Tuning a nanobody against a Leptospiraceae DUF4430 protein

The target was a DUF4430 domain-containing protein from a Leptospiraceae bacterium.

Target sequence, possibly one domain of the protein: MKAKWIIAILIVASLHCSPGEQSQSASGENSIEITLEGPSNAPEANKAIKVEFEEGTVLDLLLKTSSQGLLKFKYSGVGEKAFVESLQGVGPAGDGESGKYWIYSINGKLSNLGVGSQTIRGGDRLKWCYLSFAERNNCADK

Starting nanobody, numbered sequentially along the chain: QVQLVESGGGLVQPGRSLRLSCAASGYDLSKSWVAWYRQAPGKQRELVASITSADRTNYADSVKGRFTISRDNGKNTVYLQMNSLKPEDTAVYYCNVLVYDYWGQGTQVTVSS

All structures and outcomes here are computer predictions, and none was measured in the lab.

The first trial changed the nanobody's leucine 98, in CDR3, to alanine, and was predicted to be very harmful. The leucine had rested against the target's Ile103, Asn112, Phe133 and Arg136, with a backbone hydrogen bond to that arginine. With alanine, no reliable binding arrangement emerged. A lone methyl group probably could not fill the space between those residues, so the starting design remained the template for further mutations.

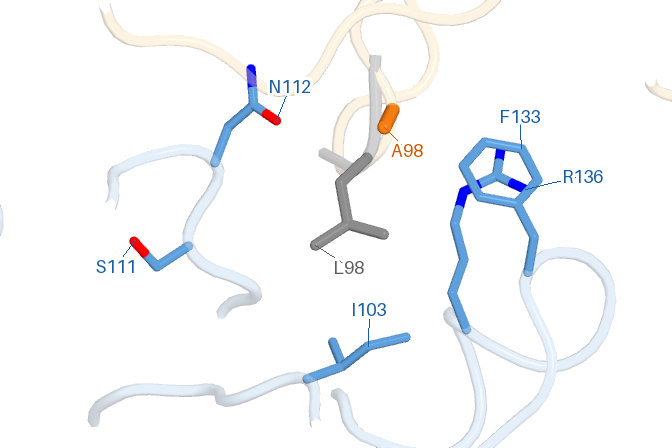
Leucine 98 to alanine near Ile103, Asn112, Phe133 and Arg136, with the old side chain in gray, the new one in orange and the target's residues in blue. Here and below, any dashes link polar atoms that lie close in one sampled model; a bond that most other predictions lack is treated as absent in the text.

Mutating threonine 52 to glutamate, in CDR2, was expected to hurt badly. The threonine had leaned on the target's Phe83, and the mutant could not be placed on the target with confidence. A longer, negatively charged side chain is plausibly a poor partner for that aromatic ring. The threonine stayed.

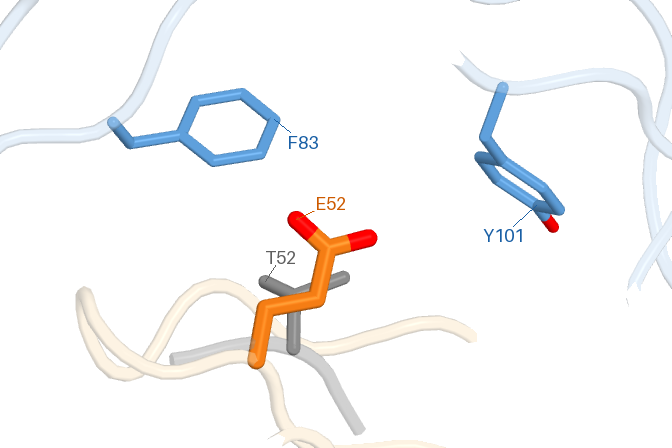
Threonine 52 to glutamate, with the target's Phe83 and Tyr101.

Next came valine 99 to threonine in CDR3, which was predicted to be helpful. Both residues sat against the target's Leu110, Ser111 and Asn112, so the contacts did not explain the gain. Threonine has nearly the shape of valine with a hydroxyl in place of one methyl, which may suit this partly polar loop. The mutant became the template.

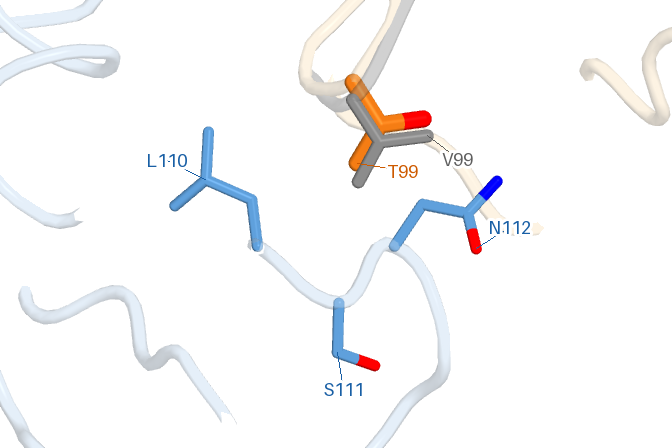
Valine 99 to threonine beside the target's Leu110, Ser111 and Asn112.

In CDR1, lysine 31 to glutamine was expected to hurt considerably. The lysine had lain against the target's Glu80. Glutamine kept that contact and added hydrogen bonds to Glu80 and the target's Ser117. Elsewhere, however, the nanobody's Arg71 came near the target's similarly charged Lys81, and its Leu47 lost touch with the target's Gly96. These shifts may have outweighed the new bonds, and the mutation was dropped.

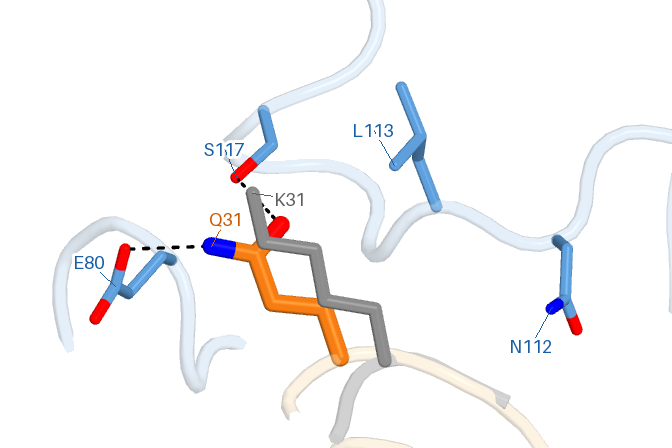
Lysine 31 to glutamine, with the target's Glu80, Asn112, Leu113 and Ser117.

Replacing asparagine 96 with leucine, in CDR3, was expected to help. The asparagine had touched the target's Phe133 and hydrogen-bonded to its Arg136, whereas leucine kept only the Phe133 contact. The nanobody's Ala54 also met the target's Lys81, while its Asp101 lost a hydrogen bond to the target's Asn137. A nonpolar partner for the phenylalanine ring seemed to be worth more than the lost bonds. Leu96 joined Thr99 in the template.

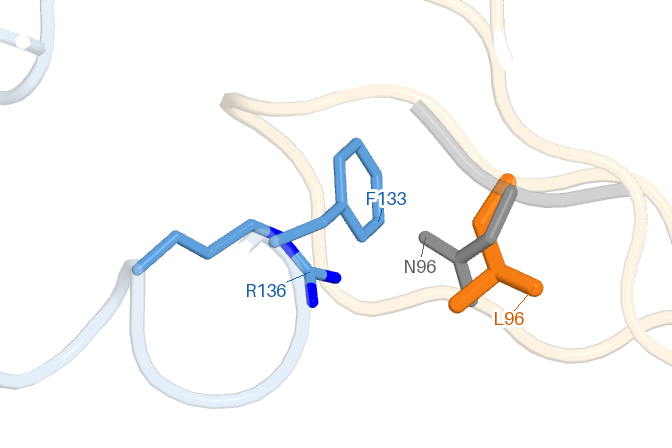
Asparagine 96 to leucine next to the target's Phe133 and Arg136.

The following trial took that leucine 96 to tyrosine, a change predicted to be severely harmful. Where leucine had nestled against the target's Phe133, tyrosine left the modelled complex uncertain. The site apparently had room for asparagine or leucine but not for a large, rigid ring. Leucine was retained.

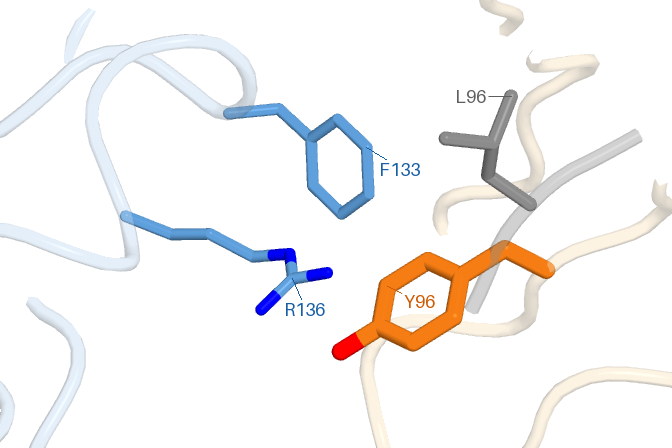
Leucine 96 to tyrosine, with the target's Phe133 and Arg136.

Lysine 31 to glutamine was then tried on the template carrying Leu96, and was predicted to be harmless, with no real gain. Here the lysine had formed a salt bridge with the target's Glu80 and touched its Leu113. Glutamine merely rested on Glu80, and the nanobody's Ala54 lost its contact with the target's Lys81. The contacts did not explain why this cost so little, but the two results suggested that a mutation's effect can depend on the rest of the design. The template kept its lysine.

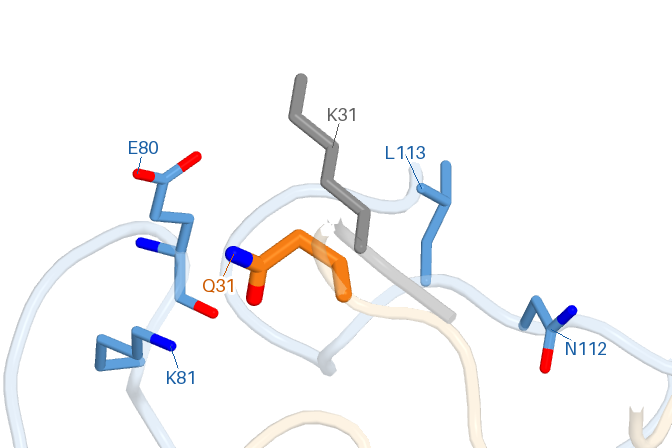
Lysine 31 to glutamine among the target's Glu80, Lys81, Asn112 and Leu113.

Swapping tyrosine 59 for tryptophan in CDR2 was expected to make little difference. Before and after, the residue's backbone hydrogen-bonded to the backbone of the target's Gly96. Such a bond does not involve the side chain, which probably explains the tolerance. The template was unchanged.

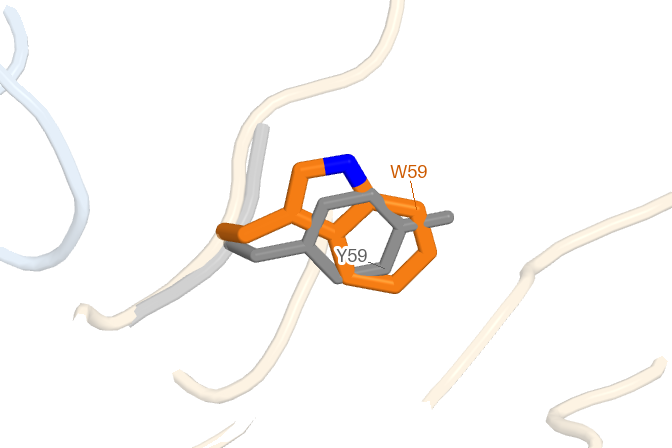
Tyrosine 59 to tryptophan, with no target residue near enough to be drawn.

Also in CDR2, aspartate 55 to glutamine was predicted to be strongly harmful. The aspartate had made a salt bridge with the target's Lys81, and the mutant had no convincing placement. Glutamine can hydrogen-bond but has no charge to offer a lysine, a likely reason for the loss. It was not kept.

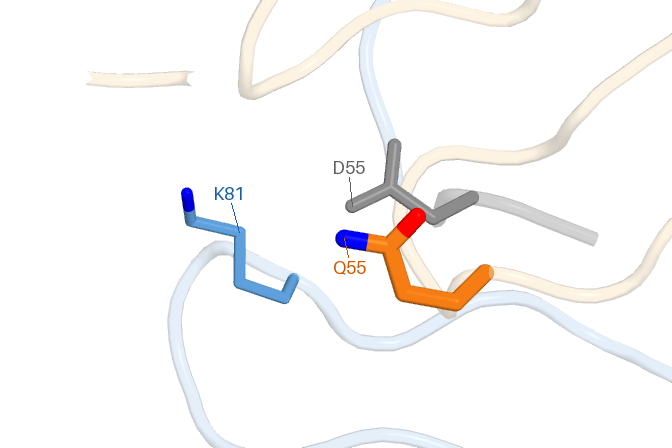
Aspartate 55 to glutamine beside the target's Lys81.

Changing aspartate 101 to serine in CDR3 was expected to hurt a great deal. This aspartate had paired with the target's Arg136, and without it the binding arrangement became unreliable. Serine is short and neutral, so it presumably could not replace that salt bridge. Asp101 remained.

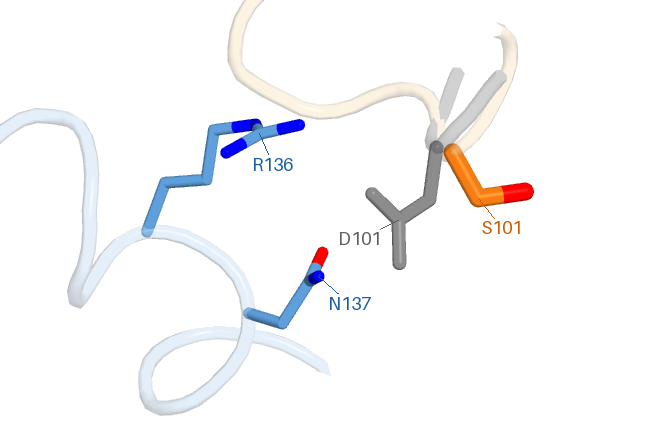
Aspartate 101 to serine, laid onto the earlier design's pose, with the target's Arg136 and Asn137.

Aspartate 55 to tryptophan was predicted to be very harmful. The tryptophan did lie against the target's Lys81, but the salt bridge was gone. Contact with a large ring seemed a poor substitute for an opposite charge, and the template kept its aspartate.

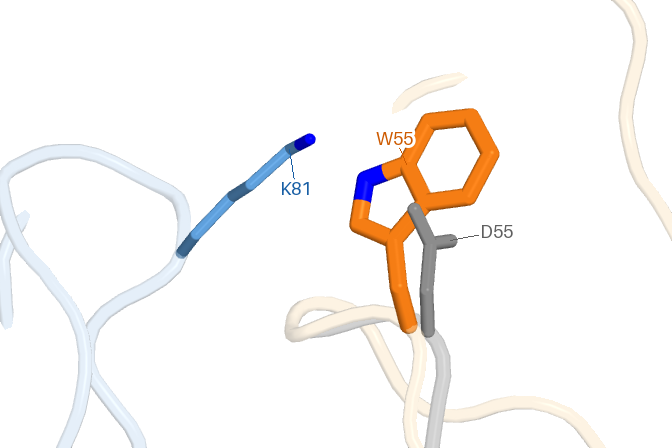
Aspartate 55 to tryptophan, with the target's Lys81.

Mutating serine 50 to leucine in CDR2 was expected to help greatly. The serine had only grazed the target's Tyr101, while leucine reached both Tyr101 and Phe133. The nanobody's Asn58 also gained a hydrogen bond to the backbone of the target's Gly94. The larger, nonpolar side chain probably filled an underused space against the two aromatic rings. Leu50 entered the template alongside Leu96 and Thr99.

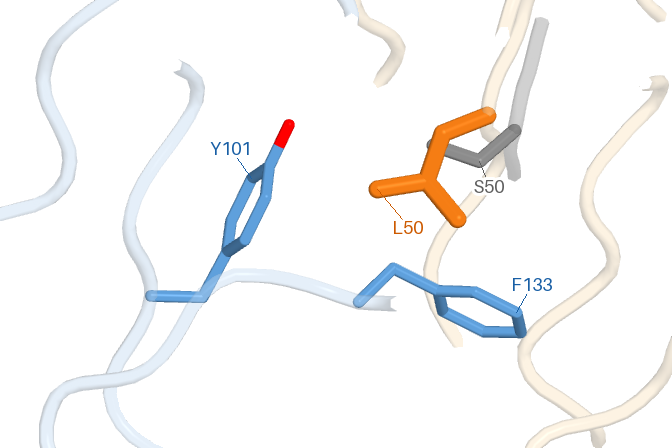
Serine 50 to leucine by the target's Tyr101 and Phe133.

Back in CDR1, tyrosine 27 to serine was predicted to be harmless, though no improvement. The tyrosine had hydrogen-bonded to the target's Asn112, which serine scarcely reached. Meanwhile, the nanobody's Thr99 and the backbone of its Trp33 gained hydrogen bonds to Asn112, and the backbone of its Tyr100 gained one to the target's Arg136. These may have made up for the loss. The tyrosine stayed.

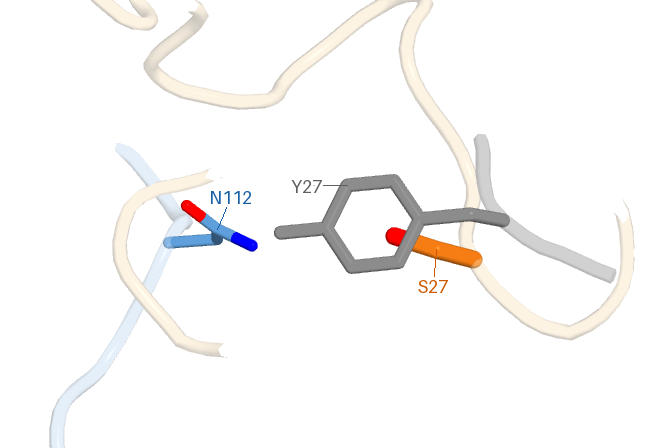
Tyrosine 27 to serine near the target's Asn112.

Serine 30 to glycine, in the same loop, was expected to neither help nor hurt. Both residues only brushed the target's Lys81, so there was apparently little to lose by removing the side chain. The mutation was not carried forward.

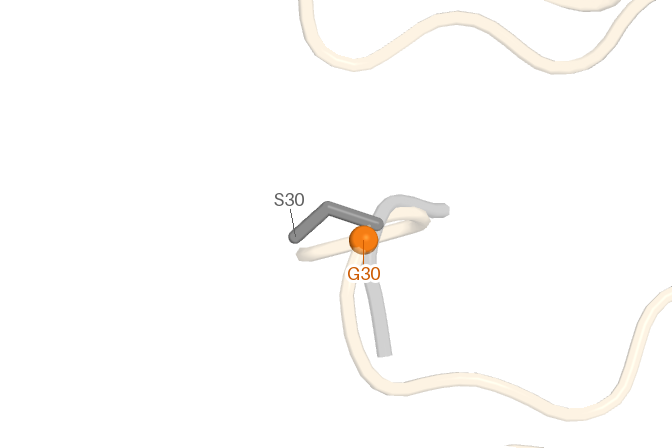
Serine 30 to glycine, with no target residue within drawing range.

In CDR3, leucine 98 to aspartate was predicted to be highly harmful. In this template the leucine sat against the target's Ile103, Phe133 and Arg136, with its backbone bonded to the arginine. Aspartate gave no trustworthy complex, despite that positive charge nearby. Together with the alanine result, this suggested a need for nonpolar bulk, and leucine was kept.

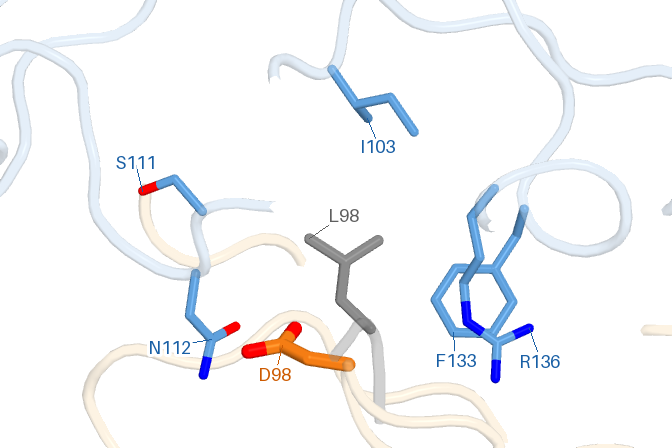
Leucine 98 to aspartate, laid onto the earlier design's pose, with the target's Ile103, Asn112, Phe133 and Arg136.

Aspartate 55 to serine, in CDR2, was expected to hurt. The salt bridge to the target's Lys81 disappeared, serine made no lasting contact, and the nanobody's Ala54 also let go of Lys81. The penalty was milder than with glutamine or tryptophan, perhaps because a small residue is easier to accommodate. Still, every neutral replacement fared worse than aspartate, which stayed.

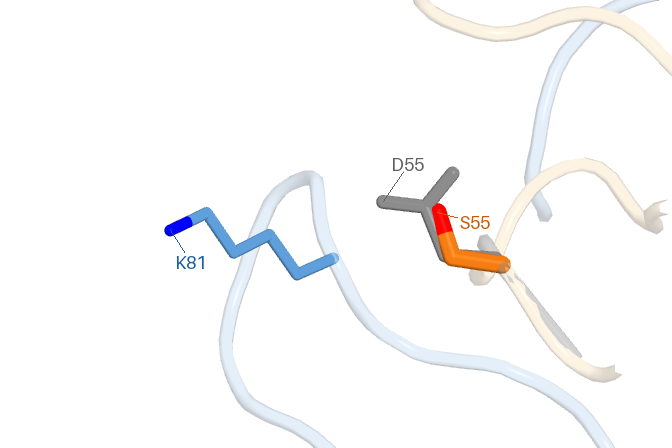
Aspartate 55 to serine beside the target's Lys81.

The best design overall combined valine 99 to threonine, asparagine 96 to leucine and serine 50 to leucine. It had a confidently modelled interface and was predicted to bind far better than the starting nanobody.

Its sequence: QVQLVESGGGLVQPGRSLRLSCAASGYDLSKSWVAWYRQAPGKQRELVALITSADRTNYADSVKGRFTISRDNGKNTVYLQMNSLKPEDTAVYYCLVLTYDYWGQGTQVTVSS

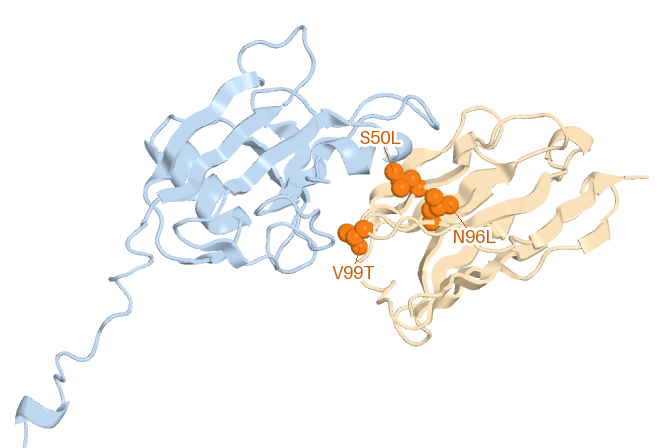
The whole final complex, with the target in pale blue, the nanobody in pale orange and the side chains that differ from the start as orange spheres.

For this target, the predictions favored nonpolar side chains of the right size on the patch formed by its Tyr101, Ile103 and Phe133. That meant leucine at nanobody positions 50, 96 and 98, next to Trp33, Ala35 and Tyr37, which also touched the patch but were not varied. They also favored negative charges opposite two of the target's positive ones, with Asp55 facing Lys81 and Asp101 facing Arg136. Threonine suited position 99, against the target's Leu110 to Asn112, and position 52, against its Phe83.

The changes to avoid, by the same predictions, were a small or charged residue at nanobody position 98, a bulky ring at 96, glutamate at 52 and loss of either aspartate's charge. Lysine was the safer choice at 31, opposite the target's Glu80, since glutamine was costly in one template and neutral in another. Positions 27, 30 and 59 tolerated the substitutions tried, with no predicted gain.